The target is PqqD, the pyrroloquinoline quinone biosynthesis peptide chaperone from Lysobacter.

Target sequence: MATLTPSSVLRLASGVRLCRDVVRGQWVLLAPERVIELDDIAYEVLARLDGQGDINSLVALLSRDFQADPSQISDDVMELLDVLHGKQLLCK

Starting nanobody, numbered sequentially along the chain: EVQLQASGGGLVQAGGSLRLSCAASRSIFALGTRGWYRQAPGKQRELVASIFGGGRTNYPDSVKGRFAISRDNAENTVYLQMNSLKPEDTAVYYCNTRDWFAKEFWGQGTQVTVSS

Backbone model:
């Protein structure tokens, strides 16, 4: 299994999508036979996965959109993506 | 593993102000949702302010216009400015954060006592 690097390009795996759970008032990641609750900022990260830009460019977009220093958020973003990639919810 | 440290509580006269601080032990979830809650003796813990990654805030009617939540992402710190304090605001105040998957983590509380 390939390890993620800042130059990795990712998208949601087949059959995985972002959805709003209206009943609970939160974003979720829907996958075959499971639902994963997301904090709002996790949604914002995943919504920007387009299969084109690498993780460095994703961090730059988030830094601009949320007025945060890239160095403060890069490790956090990598942690999220690494967890989801290890669960096979993301693919290259 | 994230440790939250709430501070800034104390004794204040009605009409006064206090500013609470909540510092995280690491920069985990710098843009994650943060909240302030309070619990008075014999009552349920209640939300008094929340701030989302984009800066959007939410307050219950009981404190709206008197309390302001803000964040300093560089210092991993969230603040609660409490103005026009009333005896009814007397409680232990707690801060929390959510991880990427909306699991909540809580800090130790700080006592706020408002005398009439």
């Amino acid at each position: 299994m390939a390890t993620l690097t800042p130059s990795s390009v990712l998208r949601l795996a087949s059959g995985v999508r972002l959805c709003r759970d209206v009943v609970r008032g939160q974003w979720v990641l829907l996958a075959p036979e499971r639902v994963i609750e997301l904090d709002d900022i996790a949604y914002e990260v995943l919504a920007r996965l387009d299969g084109q830009g690498d993780i460095n460019s994703l961090v730059a977009l988030l830094s601009r959109d949320f007025q945060a220093d890239p160095s403060q958020i890069s490790d956090d973003v990598m942690e999220l993506l690494d967890v989801l990639h290890g669960k096979q919810l993301l693919c290259k | 593993e994230v440790q939250l440290q709430a501070s800034g509580g104390g004794l204040v006269q009605a009409g006064g102000s206090l500013r609470l601080s909540c510092a995280a032990s690491r920069s985990i979830f710098a843009l994650g949702t943060r909240g302030w809650y309070r619990q008075a003796p014999g009552k349920q813990r209640e939300l008094v302010a929340s701030i989302f990654g984009g800066g959007r805030t939410n307050y219950p009617d009981s404190v709206k216009g008197r309390f302001a939540i803000s964040r300093d992402n560089a210092e991993n710190t969230v603040y609660l400015q409490m103005n026009s304090l009333k005896p009814e605001d007397t409680a232990v105040y707690y801060c929390n954060t959510r991880d990427w998957f909306a699991k909540e983590f809580w800090g130790q509380g700080t006592q706020v006592t408002v005398s009439s």

All structures and binding outcomes here are computed, with no measured affinities behind them.

## Candidate 1

I28->L/A30->G/D99->E is predicted to diminish binding sharply. No reliable pose emerges, so the starting design remains the parent sequence. Binder I28 and D99 only graze the target, while A30 in CDR1 makes a backbone hydrogen bond to target D76. Glycine may loosen that loop.

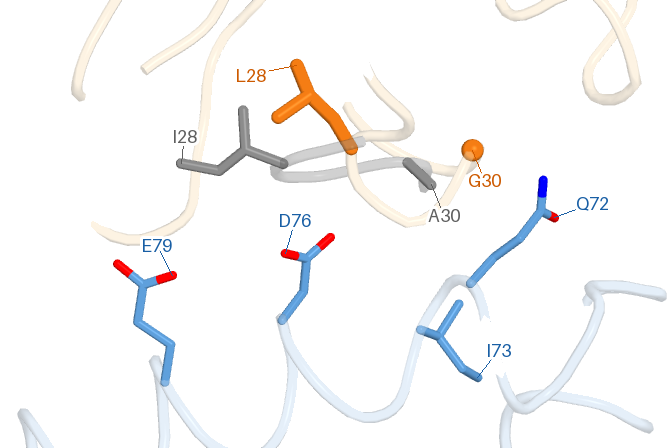
A30->G and I28->L near target Q72, D76 and E79, with old side chains gray, new ones orange and target residues blue. Throughout, dashed lines are the polar contacts of just the one model drawn; the text follows the consensus of the predictions, so the two can differ.

## Candidate 2

With S27->N/A30->N/G53->M, predicted affinity falls. Binder N30 trades the backbone bond to target D76 for one to the target's Q72 backbone, and M53 reaches target I41 and F66. However, binder L31 leaves target F66 and binder W100 loses its hydrogen bond to target D76, perhaps outweighing the gains.

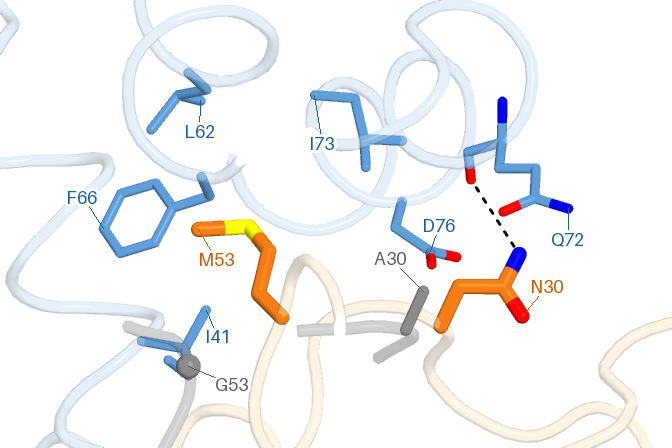
A30->N and G53->M with target I41, F66, Q72 and D76.

## Candidate 3

S27->I/G32->R/R56->A leaves predicted binding about level, and the parent stays. Binder R32 forms salt bridges with target D76 and E79, but A56 gives up the one to target D40, and binder A30 loses its backbone bond. These changes may cancel.

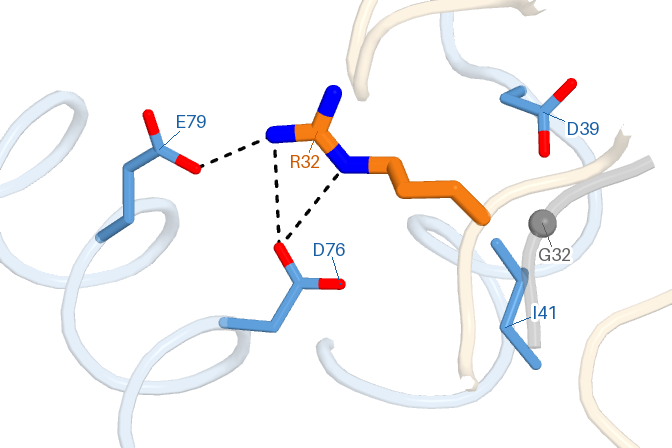
G32->R with target D76 and E79.

## Candidate 4

L31->M/G53->L has a roughly neutral predicted effect and is not kept. Binder L31 rests against target I41, F66, A68 and I73. Methionine retains I41 and I73 and adds target D76, while binder L53 covers I41 and F66. The hydrophobic patch stays occupied, which may explain the tie.

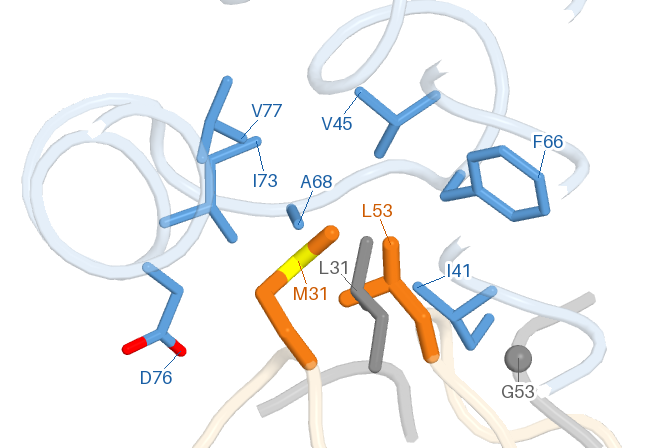
L31->M and G53->L with target I41, F66, I73 and D76.

## Candidate 5

For L31->Q/F101->K, the predicted effect is strongly negative, and the model cannot place the binder reliably. In the parent, CDR3 residue F101 lies against target I36, L38, L80, V83 and L84. Both swaps put polar groups on greasy surfaces, probably shedding water without compensation.

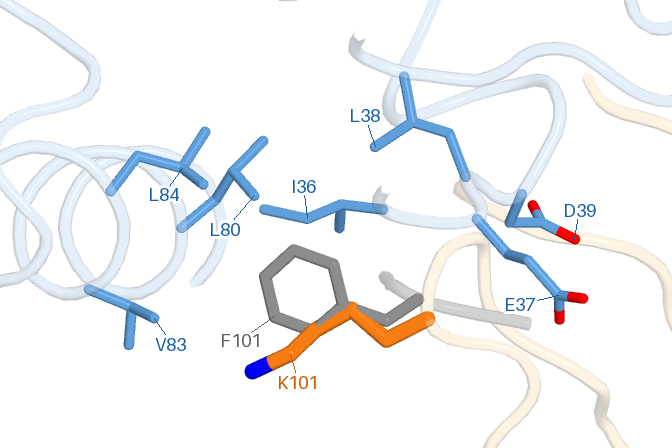
F101->K laid onto the parent's pose, with target I36, L38, L80, V83 and L84.

## Candidate 6

I28->N/L31->W/F101->Y is far inferior by the score, with no dependable pose. Binder W31 may be too bulky for leucine's site, and Y101 may bring a hydroxyl into nonpolar surroundings, but neither is tested alone.

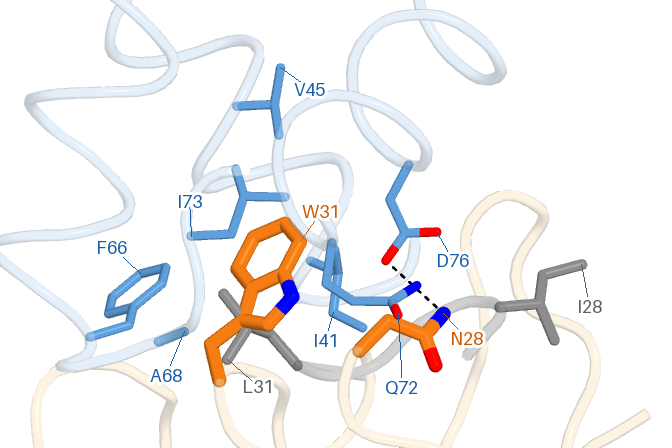
L31->W and I28->N with target I41, F66, I73 and D76.

## Candidate 7

Predicted affinity falls steeply with T33->S/A102->K, and the pose is uncertain. The parent's T33 hydrogen-bonds to target D39, and its A102 brushes target Q26 and E37 through D39. Serine keeps a hydroxyl and lysine should suit nearby acids, so the contacts offer no clear explanation.

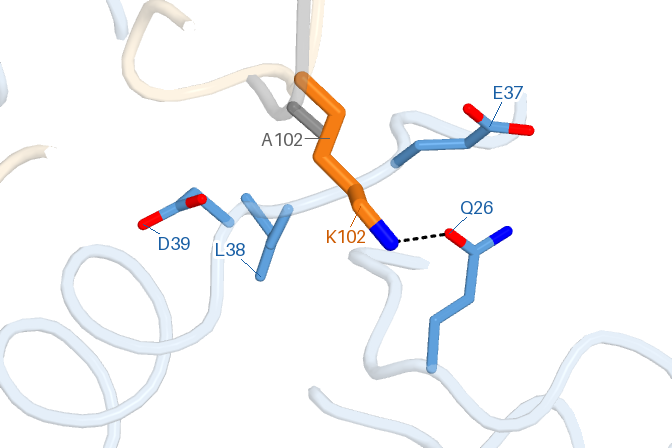
A102->K with target Q26, E37, L38 and D39.

## Candidate 8

L31->Y/G53->D/R98->Y is predicted to diminish binding greatly, leaving no trustworthy pose. Binder position 31 again receives a large ring. The other swaps add an acid near target F66 and remove a positive charge near target D39, plausibly a poor match for this acidic surface.

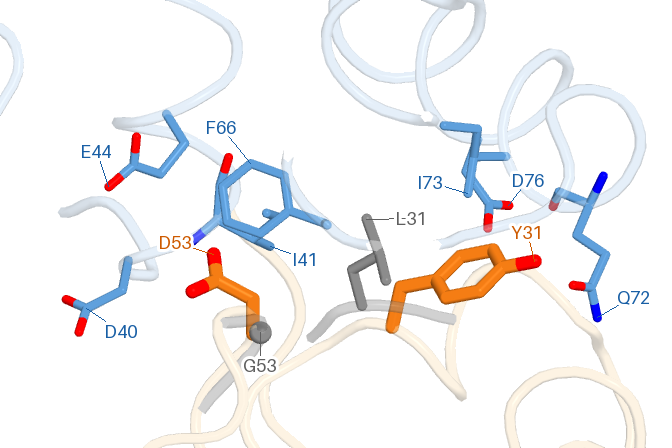
L31->Y and G53->D laid onto the parent's pose, with target D40, I41 and F66.

## Candidate 9

The predicted effect of L31->N/F52->D/F101->L is strongly negative, and no convincing pose results. Binder F52 lies against target D40, where an aspartate could be repelled. Binder N31 is polar and L101 is smaller than phenylalanine, so both hydrophobic contacts may also suffer.

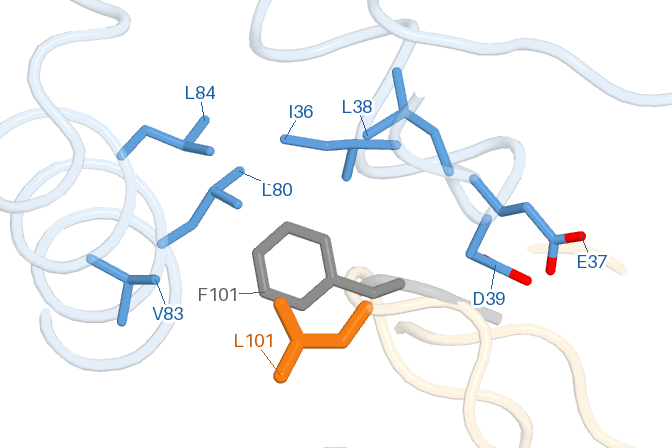
F101->L laid onto the parent's pose, with target I36, L38, L80, V83 and L84.

## Candidate 10

I28->L/G55->R is predicted to boost binding and becomes the parent sequence. In CDR2, G55 has no lasting contact, whereas R55 leans on target Q67 and hydrogen-bonds to it. Binder F52 and R56 gain target I41 and F66 respectively, though W100 loses a hydrogen bond. L28 remains peripheral, making arginine the likelier contributor.

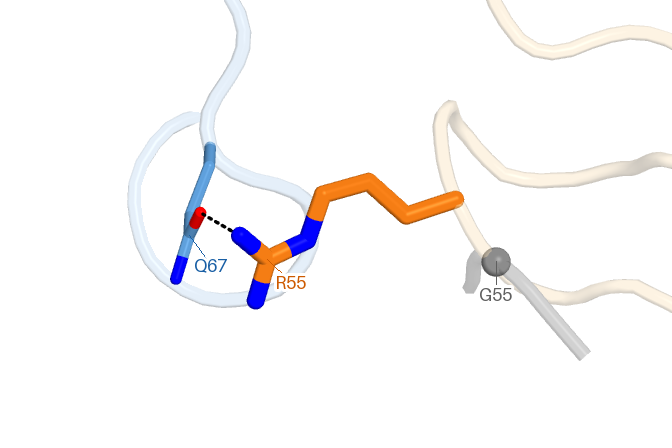
G55->R with target Q67.

## Candidate 11

With G32->S/G54->D/W100->N, predicted affinity falls. Binder N100 keeps the backbone pairing with target D39 and adds another hydrogen bond there, but gives up tryptophan's packing on target I41, V45 and D76. Binder D54 meets target F66, while T33 and R55 lose hydrogen bonds. The reduced packing may be costly.

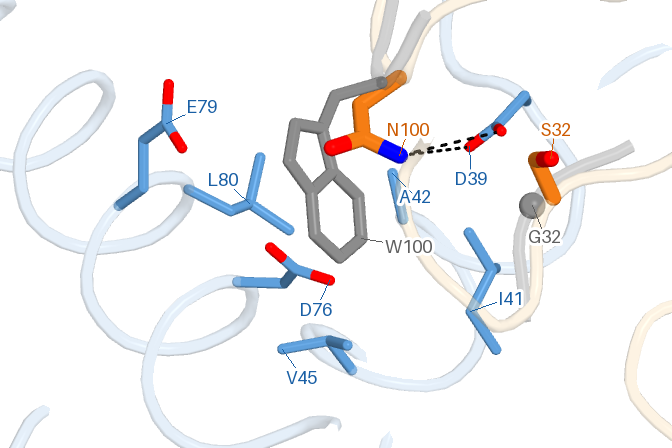
W100->N and G32->S with target D39, I41, V45 and L80.

## Candidate 12

A30->R/G32->S/W100->N is superior by the score and is carried forward. Binder R30 keeps the backbone bond to target D76, adds a salt bridge to it and hydrogen-bonds to the target's Q72 backbone. Binder F29 now reaches target V45 and V77, perhaps replacing packing that tryptophan supplied. This candidate differs from candidate 11 only at binder positions 30 and 54, so the effect of N100 seems to depend on context.

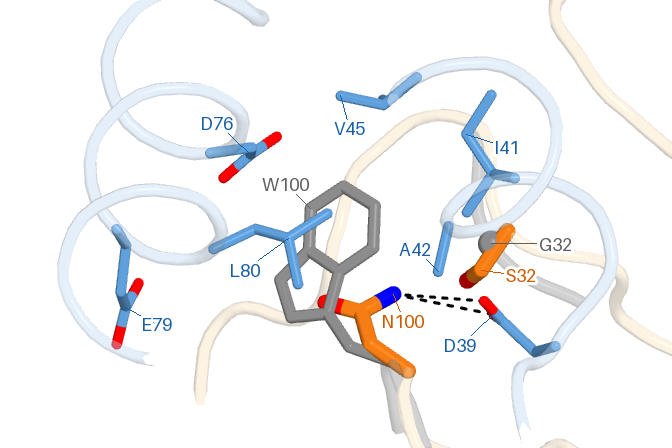
W100->N and G32->S with target D39, A42, V45 and L80.

## Candidate 13

Predicted affinity rises with L28->Q/F52->Y/G54->D, giving a new parent sequence. Binder D54 sits against target F66, and R55 bonds to the target's Q67 backbone. Yet Y52 largely gives up phenylalanine's packing on target D40, I41 and F66, and Q28 stays marginal. The contacts do not readily explain the gain.

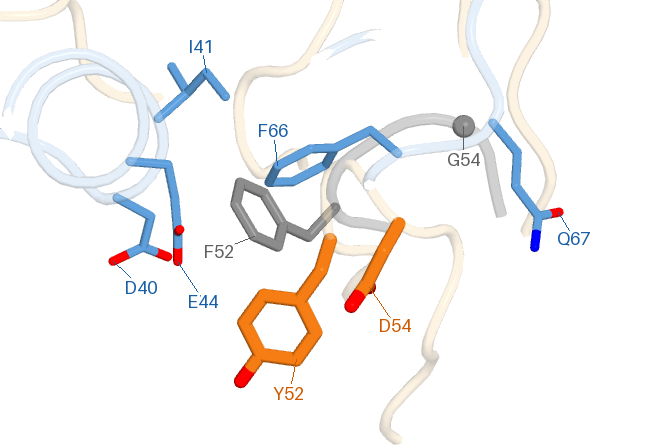
F52->Y and G54->D with target D40, I41, F66 and Q67.

## Candidate 14

G53->F/N100->L is far inferior by the score. Binder F53 reaches target A68 and I73, and L100 gains target I41 but cannot make asparagine's extra bond to target D39. Binder F29 leaves target V45 and V77, and R30 loses its bond to target Q72. The new bulk may displace CDR1.

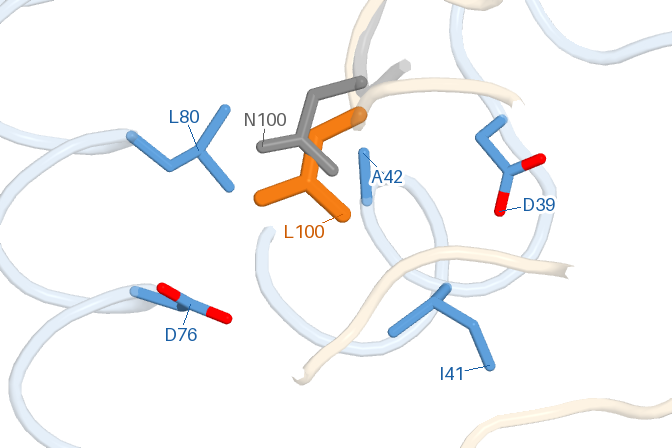
N100->L with target D39, I41, A42 and L80.

## Candidate 15

R26->Y/R55->T/A102->R has a strongly negative predicted effect. Binder R102 gains hydrogen bonds to target Q26 and L38, but Y26 trades a salt bridge with target E79 for a hydrogen bond and packing, and T55 loses target Q67. Binder R30 shifts toward target E79, surrendering its backbone-mediated bonds. The new contacts apparently do not compensate.

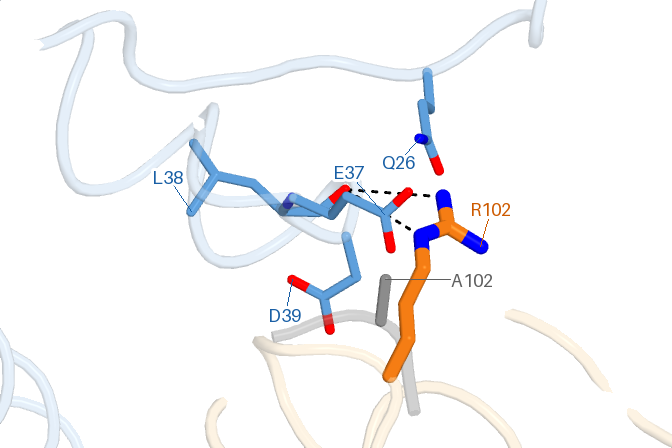
A102->R with target Q26 and L38.

## Candidate 16

Q28->F/R30->S/D54->N is predicted to diminish binding. Binder F28 and N54 contact much what their predecessors do. S30 still hydrogen-bonds to target D76 but lacks the salt bridge and the bond to the target's Q72 backbone, the likeliest cause of the decline.

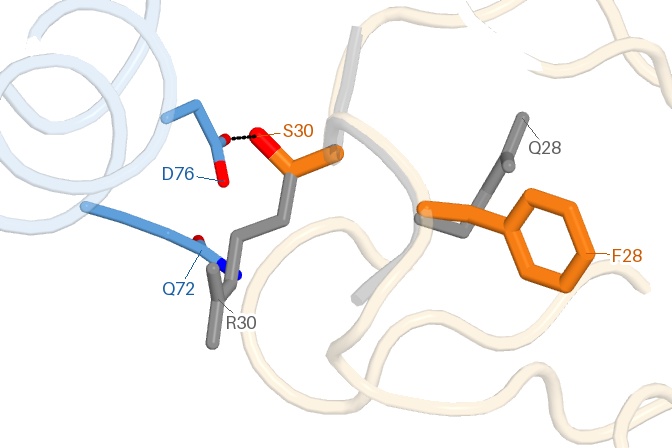
R30->S and Q28->F with target Q72 and D76.

## Candidate 17

Under Y52->E/G53->L/N100->L, predicted affinity falls sharply. The pose shifts, and binder E52 holds no contact, possibly repelled by target D40. As in candidate 14, binder L100 touches target I41 while binder F29 loses its packing, suggesting competition for space, although position 53 also grows both times.

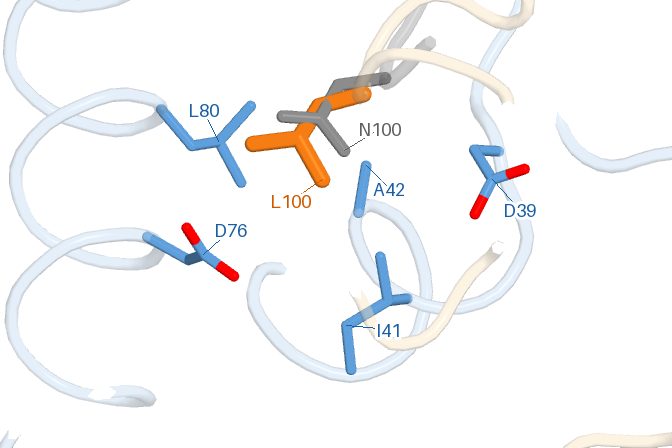
N100->L with target D39, I41, A42 and L80.

## What the predictions favor

Candidate 13 is the best overall, with a confidently modelled interface and far stronger predicted binding than the start. It carries I28->Q/A30->R/G32->S/F52->Y/G54->D/G55->R/W100->N.

Final sequence: EVQLQASGGGLVQAGGSLRLSCAASRSQFRLSTRGWYRQAPGKQRELVASIYGDRRTNYPDSVKGRFAISRDNAENTVYLQMNSLKPEDTAVYYCNTRDNFAKEFWGQGTQVTVSS

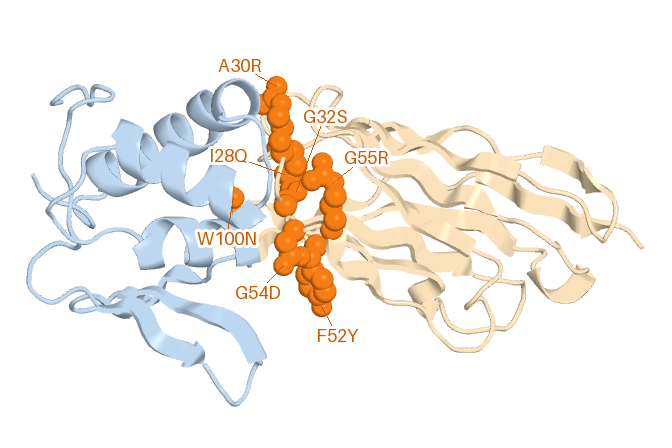
The final complex, target pale blue and binder pale orange, with side chains that differ from the start as orange spheres.

The predictions favor hydrophobic side chains at three binder positions: F29 against target I41, V45 and V77; leucine, or perhaps methionine, at 31 against target I41 and I73; and F101 against target I36, V83 and L84.

Around these, they favor positive charges and hydrogen-bond donors. Binder R26 pairs with target E79, R30 with target D76 and Q72, R55 with target Q67, and T33 with target D40. Binder position 100 keeps its backbone paired with target D39, and asparagine suits it when accompanied by R30 and a well-seated F29.

Since swaps always come in groups, the cautions are inferences. The predictions argue against polar or aromatic residues at binder position 31, replacing F101, acids at 52, long basic side chains at 102, and leucine at 100 combined with added bulk at 53.